The target is a DUF3224 domain-containing protein from Paraglaciecola, possibly a single domain of it.

Target sequence: MQNLTGQFQIKDWQETTQSEYEEGKRSLAKVKLEYSGDIVGTSDLQYLLSYQADGSAEFVGFETIQASVNDISGYLILRHLGQFVNGVASSQFEIIQSSIDDNLIGLKGDFTSGENGVAGYTIHLN

The starting antibody Fv: VH: EVQLAESGGGLVQPGGSLRLSCAASGFTFGTSYMHWVRQVTGNGLEWVSTIGFNYIRSYSDSVKGRFTVSRENAKNALFLQINGLRAGDTAVYYCARSTVRYWSLLDLWGRGTLVTVSS VL: DIQMTQSPSSLSASLGDRVTITCRASQTTDNEFNWYQQKPGKAPKLLIYGTSKLEIGVPSRFSGSGSGTDFTLTISSLQPEDFATYYCQQEPEFPIFTFGQGTRLEIK

Structure prediction before any mutation:
């Protein structure tokens, strides 16, 4: 298998403050994405974000993608570890469940945000 | 210096269009929520639109379908395309900032730009 | 949308007076409230956030309080620079904002 690449578009973002601290806060974001490229589909994800005073954040989360990969439909579950720094969100994630192809389980990937709510993703096949 | 400066207001006929701009300086634009708020002369403040650092857009019901908010982070710029203008859209339009930490707290405002829709 | 009703809509007061402005939400909320000051011909300026916290540079004569549906802004001893219009704002769940209709404070 070659690397899986493509883009996703943020379609919805609902964020609720969970805790406030003098120098930061913790939020829960419920996010909907639309995937294109080697993964085609939609996803729901939840990020737990820890914001710093300067507006940067670290976040963790789980994402469920209802996807088609190589014309096989199913779902993927991803575990994210990411950061938001200088206006750029990025994540390193792992596929922890798949109904599409068992060979996808355990693969790692990343995304980096761009303009207009679009991010590029890569899933590494090694 | 931390500031916001609006431009692009003017006199327009009903049904017309304008593109408002807001130039930002002195802060990290990409970690901010940006907002448009308008004020009819002698009246209170009315929220118009928000665009997040994540590019999620939202609009008040009074402008949905006619107004489009956008941003260009590389240029530290916020925009509002205002179409299908009506007499009720006559107002001073302010841009305002909030941070991702306090997204609803409008802690920086521009001086405003006047849009007048002739009747 | 949650609506805010400020009371009074206008108020005349003398220097040194204690002034109280009330903001009532149309529904009970757990969210905090912010207050803005606007002088004629100027943009609004943040005064109070988180219901009771003063923004940097705001004089200590300003205070905020409240919970549930009723929130107040108090000026303990009115100064000449305090004559302005005051707006409340509920901290909403993203992305919707609502402002109160404003309270104009004028010199008596």
């Amino acid at each position: 298998m070659q690397n899986l690449t493509g883009q996703f578009q943020i379609k919805d973002w609902q964020e609720t403050t969970q805790s406030e601290y003098e120098e930061g806060k913790r939020s829960l974001a419920k996010v909907k994405l639309e995937y294109s490229g080697d993964i085609v589909g939609t996803s729901d994800l939840q990020y737990l974000l820890s914001y710093q005073a300067d507006g940067s954040a670290e976040f963790v989360g789980f994402e469920t993608i209802q996807a088609s990969v190589n014309d096989i439909s199913g779902y993927l579950i991803l575990r994210h570890l990411g950061q938001f720094v200088n206006g750029v969100a990025s994540s390193q994630f792992e596929i922890i469940q798949s109904s599409i192809d068992d060979n996808l389980i355990g693969l790692k990937g990343d995304f980096t945000s761009g303009e207009n709510g679009v991010a590029g993703y890569t899933i590494h096949l090694n | 210096e931390v500031q916001l400066a609006e431009s692009g207001g003017g006199l327009v006929q009903p049904g017309g269009s304008l593109r408002l701009s807001c130039a930002a300086s002195g802060f990290t634009f990409g970690t901010s929520y940006m907002h448009w708020v308008r004020q009819v002369t002698g009246n209170g403040l009315e929220w118009v639109s928000t665009i997040g650092f994540n590019y999620i857009r939202s609009y008040s019901d009074s402008v949905k379908g006619r107004f489009t908010v956008s941003r260009e982070n590389a240029k530290n710029a916020l925009f509002l395309q205002i179409n299908g203008l009506r007499a009720g859209d006559t107002a001073v339009y302010y841009c305002a900032r909030s941070t991702v930490r306090y997204w609803s707290l409008l802690d920086l405002w521009g001086r405003g730009t006047l849009v007048t829709v002739s009747s | 949308d949650i609506q805010m009703t400020q009371s009074p809509s206008s108020l005349s007061a003398s220097l040194g007076d204690r002034v109280t402005i009330t903001c009532r939400a149309s529904q009970t909320t757990d969210n905090e409230f912010n207050w803005y000051q606007q002088k004629p011909g100027k943009a609004p300026k943040l005064l109070i956030y988180g219901t009771s916290k003063l923004e940097i540079g705001v004089p200590s004569r300003f205070s905020g309080s409240g919970s549930g549906t009723d929130f107040t802004l108090t000026i303990s001893s009115l100064q000449p620079e305090d004559f302005a219009t005051y707006y409340c704002q509920q901290e909403p769940e993203f992305p919707i904002f609502t402002f109160g209709q404003g309270t104009r404070l004028e010199i008596k």

The site lies mostly on strands. It offers hydrophobic side chains (I10, W13, Y51, F84, A89), charged ones such as D12, E15, E20, K25 and E115, and loop residues including N86, N116 and G117.

Every structure and outcome here comes from computation, with nothing measured at the bench. Binder residues are marked VH or VL, unmarked residues are the target's, and numbering is sequential along each chain. Each candidate is built on the best design so far, the incumbent, and compared with it.

## Neighbors in CDR-H2

What do VH Y55->L and VH I56->Y do together? The candidate ranks lower than the start. VH Y55 lies against E115, N116 and G117, while VH I56 meets I10, D12 and W13. Moving the ring along by one position may spoil both fits, but the candidate cannot be placed reliably on the target.

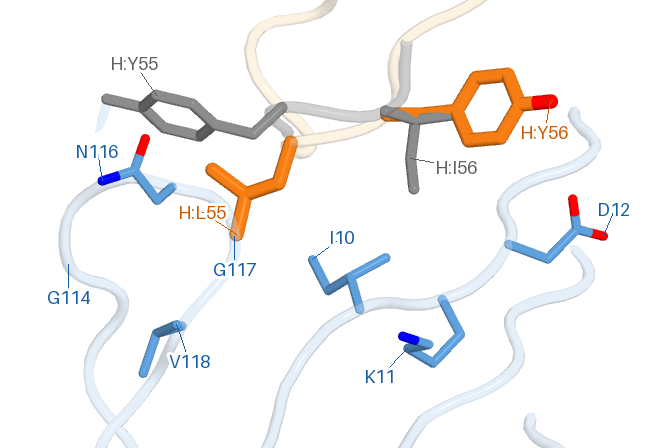
VH Y55->L and VH I56->Y overlaid on the earlier pose near I10, D12 and N116, with old side chains gray, new ones orange and target residues blue. These views use one predicted model apiece and draw its polar contacts as dashes; the text follows the consensus of the predictions, so the two can differ.

## A pair of lysines

How about VH Y55->K with VH R101->K? This also ranks lower. In CDR-H3, VH R101 hydrogen-bonds to the backbone of Y21 and E22 and runs along E23, G24 and K25. Lysine keeps that charge with fewer hydrogen-bond donors, and at VH 55 it removes a ring. The new contacts are too uncertain to separate these effects.

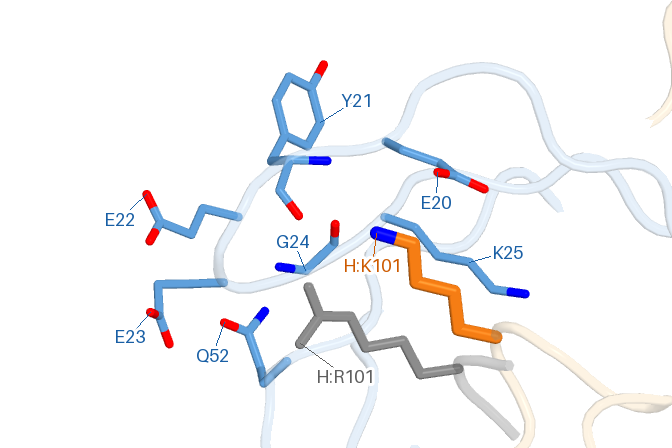
VH R101->K overlaid on the earlier pose beside Y21, E22 and K25.

## Shifting a phenylalanine

What happens with VH F53->I and VH N54->F? The pair ranks higher and becomes the incumbent. VH I53 keeps the contact with F84. VH N54 rested only on W13, whereas VH F54 reaches both W13 and F84. A ring plausibly suits this aromatic patch better than a polar amide, though neither swap is tested alone.

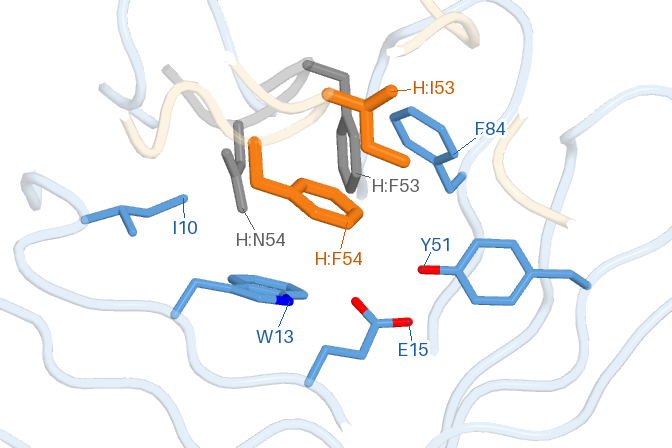
VH F53->I and VH N54->F near W13 and F84.

## A pair of leucines

Where do VH Y55->L and VH V100->L land? Far lower, with no dependable pose. In the incumbent, VH Y55 now hydrogen-bonds to E115, which a leucine side chain cannot do. VH V100 sits against Y51 and G55 and makes a backbone hydrogen bond to K25; a longer side chain might crowd that spot.

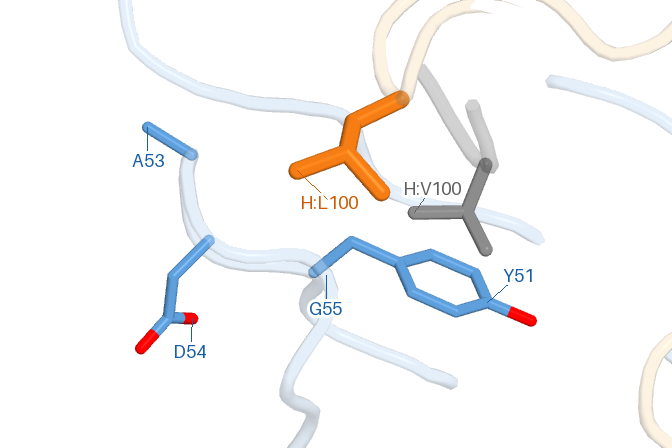
VH V100->L overlaid on the earlier pose by Y51 and G55.

## The edge of CDR-H1

How do VH G30->D and VH Y33->P fare? They rank far lower. VH G30 only grazes F84 and G87, and VH Y33 brushes E15, so these contacts hardly explain the drop. The new pose is uncertain, but removing flexible glycine and adding rigid proline could distort the loop.

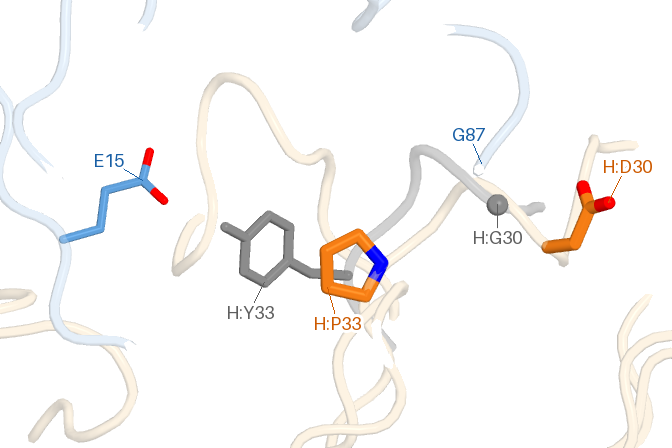
VH G30->D and VH Y33->P with E15 and G87.

## Smaller side chains near F84

What comes of VH T31->G and VH I53->A? The ranking barely moves, and the incumbent stays. VH T31 rests on G55 and F84, while glycine only skims F84 and G87. VH A53 still reaches F84. Elsewhere, VH V100 gains F84 but loses its backbone bond to K25, and VH R101 picks up Y51, so gains and losses may cancel.

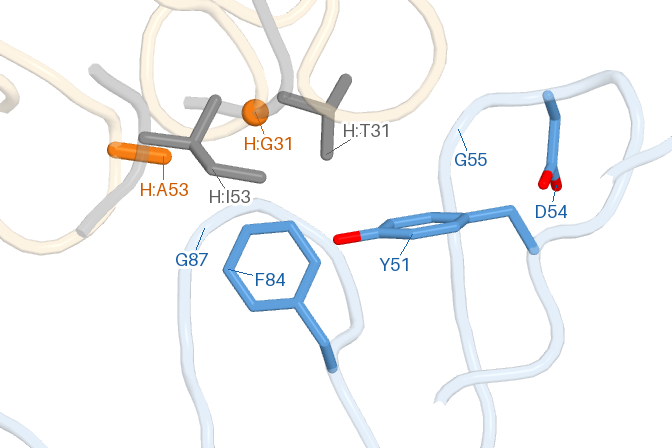
VH T31->G and VH I53->A near G55, F84 and G87.

## Resizing in CDR-H2

What is the effect of VH F54->I with VH Y55->W? The candidate ranks far lower. Isoleucine removes the ring touching W13 and F84, and tryptophan enlarges the one beside E115, N116 and G117. With two changes and no trustworthy pose, this result alone cannot assign blame.

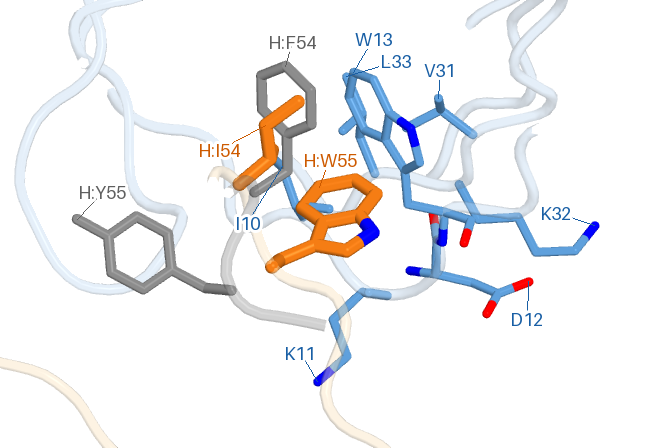
VH F54->I and VH Y55->W overlaid on the earlier pose near I10, D12 and W13.

## Polar replacements

Do VH Y55->Q and VH V100->H change the ranking? Yes, it ends up far lower, and the binding geometry is unresolved. Glutamine gives up the flat surface facing E115 through G117. Histidine brings a larger, more polar group to valine's place by Y51 and G55. Either could be costly.

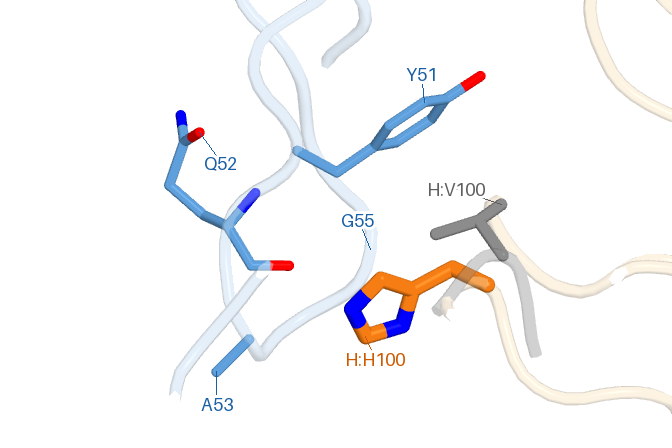
VH V100->H beside Y51, A53 and G55.

## One larger, one smaller

And VH G30->H with VH V100->A? This pair ranks lower. Histidine adds bulk where glycine lightly met F84 and G87, while alanine offers less surface to Y51 and G55. Valine may be about the right size there, though no reliable pose supports that reading.

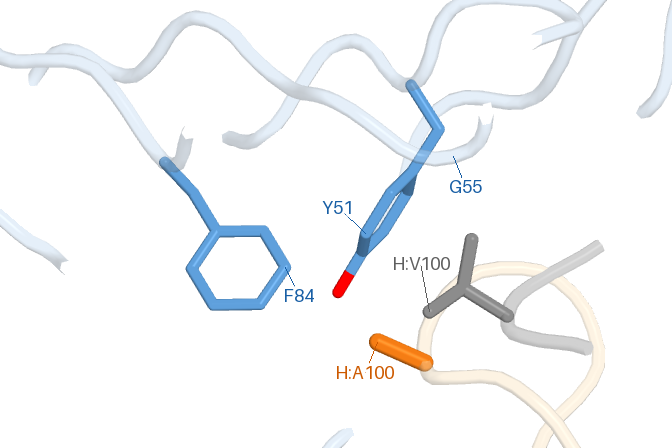
VH V100->A with Y51, G55 and F84.

## Exchanging arginines

What follows from VH R57->Y and VH R101->V? The candidate roughly ties and is not kept. Neither residue at VH 57 holds steady contact with the target. VH V101 trades arginine's hydrogen bonds to the Y21 and E22 backbone for packing against G24, suggesting that those bonds are dispensable.

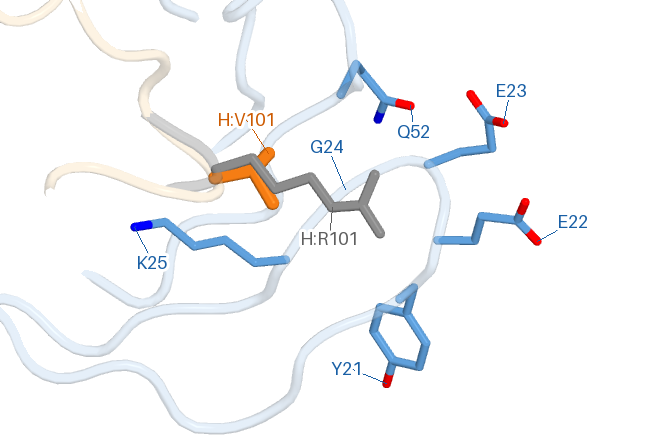
VH R101->V near Y21, E22 and G24.

## Tryptophan and isoleucine

How does VH Y55->W do alongside VH R101->I? It ranks higher, and both swaps carry forward. VH W55 still covers E115, N116 and G117, with a hydrogen bond to N116 in place of tyrosine's to E115. VH I101 gives up Y21 and E22, settles against G24 and Y51, and makes a backbone hydrogen bond to K25.

A broad ring suits the exposed backbone around a glycine, and a branched hydrocarbon suits Y51, so either may contribute. Since VH W55 is tolerated here, the earlier drop with it probably involved losing VH F54.

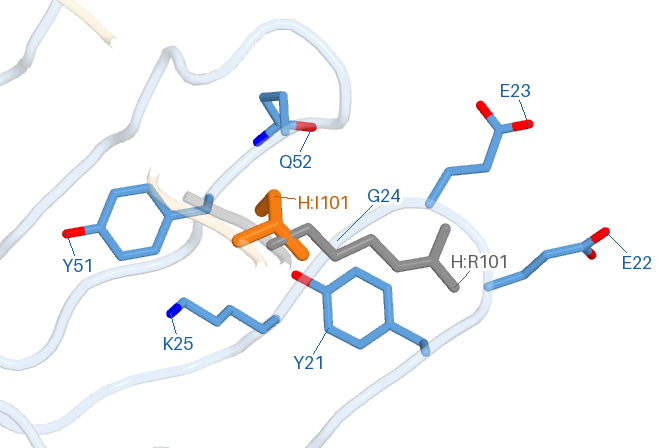
VH R101->I beside G24, K25 and Y51.

## Valine and proline

Where does VH I53->V plus VH V100->P rank? Lower than the new incumbent. VH V53 still meets F84, but VH P100 keeps only G55, losing Y51 and the backbone bond to K25. VH W55 also loses its bond to N116. Proline, which restricts the backbone and lacks an amide hydrogen, seems the likelier cause.

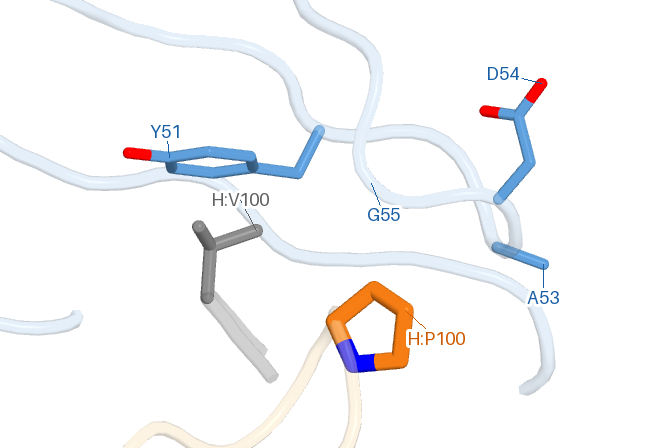
VH V100->P near Y51 and G55.

## Exchanging two aromatics

What about VH Y33->N and VH F54->M? The result ranks far lower. VH 33 loses its faint touch on E15. Methionine keeps W13 and F84 but exchanges I10 for A89, while VH I56 picks up I10.

The VH W55 bond to N116 disappears, as do backbone hydrogen bonds from framework residues VH N73 and VH A74 to E115. A flexible chain may seat the binder less well than a ring, though the VH 33 swap could matter too.

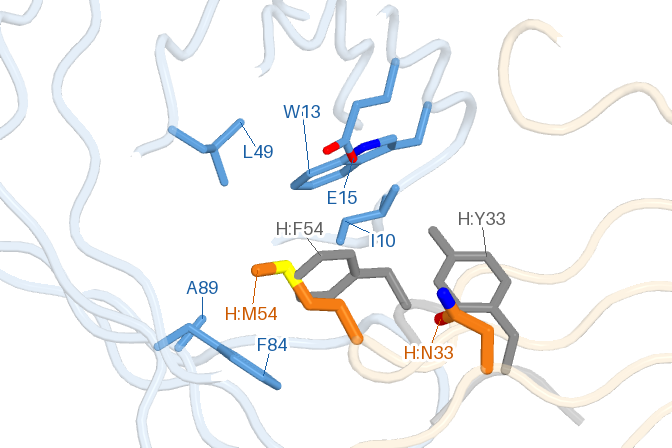
VH F54->M and VH Y33->N with I10, W13, E15 and F84.

## A swap on each chain

How do VH I56->V and VL E93->I compare with the incumbent? They rank far lower. VH 56 keeps W13 but shifts from D12 to I10. In CDR-L3, VL I93 brushes E15 and T16, where glutamate had no steady contact. VH R57 gains a hydrogen bond to N116 as VH W55 loses its own, and the framework bonds to E115 vanish again. Even modest swaps, it seems, can reseat the binder.

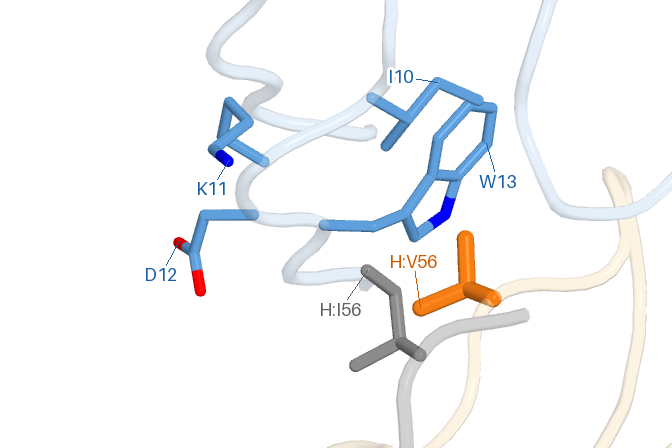
VH I56->V beside I10, D12 and W13.

## Two threonines

What do VH T28->I and VL T51->V bring? The candidate ranks higher and takes over. VH I28 lies against N86 just as threonine did, and VL 51, in CDR-L2, has no steady contact before or after. The contacts do not explain the gain. The VH W55 bond to N116 is lost here too, so it appears nonessential.

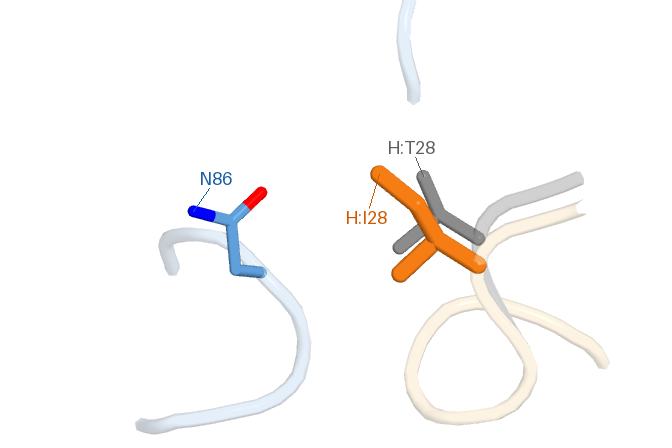
VH T28->I next to N86.

## What the target wants

That last candidate is the best overall, ranking far higher than the start, with moderate confidence in its predicted interface. It carries VH T28->I, VH F53->I, VH N54->F, VH Y55->W, VH R101->I and VL T51->V.

Final sequence: VH: EVQLAESGGGLVQPGGSLRLSCAASGFIFGTSYMHWVRQVTGNGLEWVSTIGIFWIRSYSDSVKGRFTVSRENAKNALFLQINGLRAGDTAVYYCARSTVIYWSLLDLWGRGTLVTVSS VL: DIQMTQSPSSLSASLGDRVTITCRASQTTDNEFNWYQQKPGKAPKLLIYGVSKLEIGVPSRFSGSGSGTDFTLTISSLQPEDFATYYCQQEPEFPIFTFGQGTRLEIK

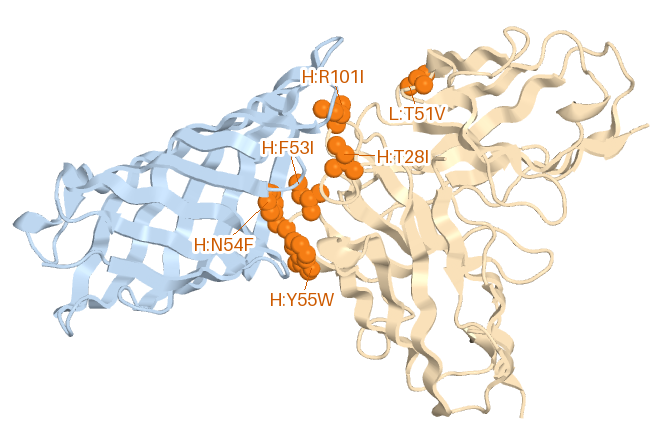
The final complex, with the target pale blue, the binder pale orange and side chains that differ from the start as orange spheres.

The predictions favor a largely hydrophobic interface carried by VH, although paired swaps make each preference an inference. In CDR-H2, they favor phenylalanine at VH 54 against I10, W13, F84 and A89, an aromatic at VH 55 along E115 through G117, and isoleucine at VH 56 by D12 and W13. VH 53 reaches F84 with nonpolar side chains of several sizes.

In CDR-H3, they favor valine at VH 100 and isoleucine at the more tolerant VH 101, both touching Y51 with backbone bonds to K25. VH I28 and VH T31 cover N86, VH W103 covers E15 and T16, and the framework bonds to E115 look worth preserving.

Candidates rank lower when they remove the ring from VH 54 or VH 55, or replace VH G30, VH Y33, VH I56 or VH V100, so the predictions argue against those changes.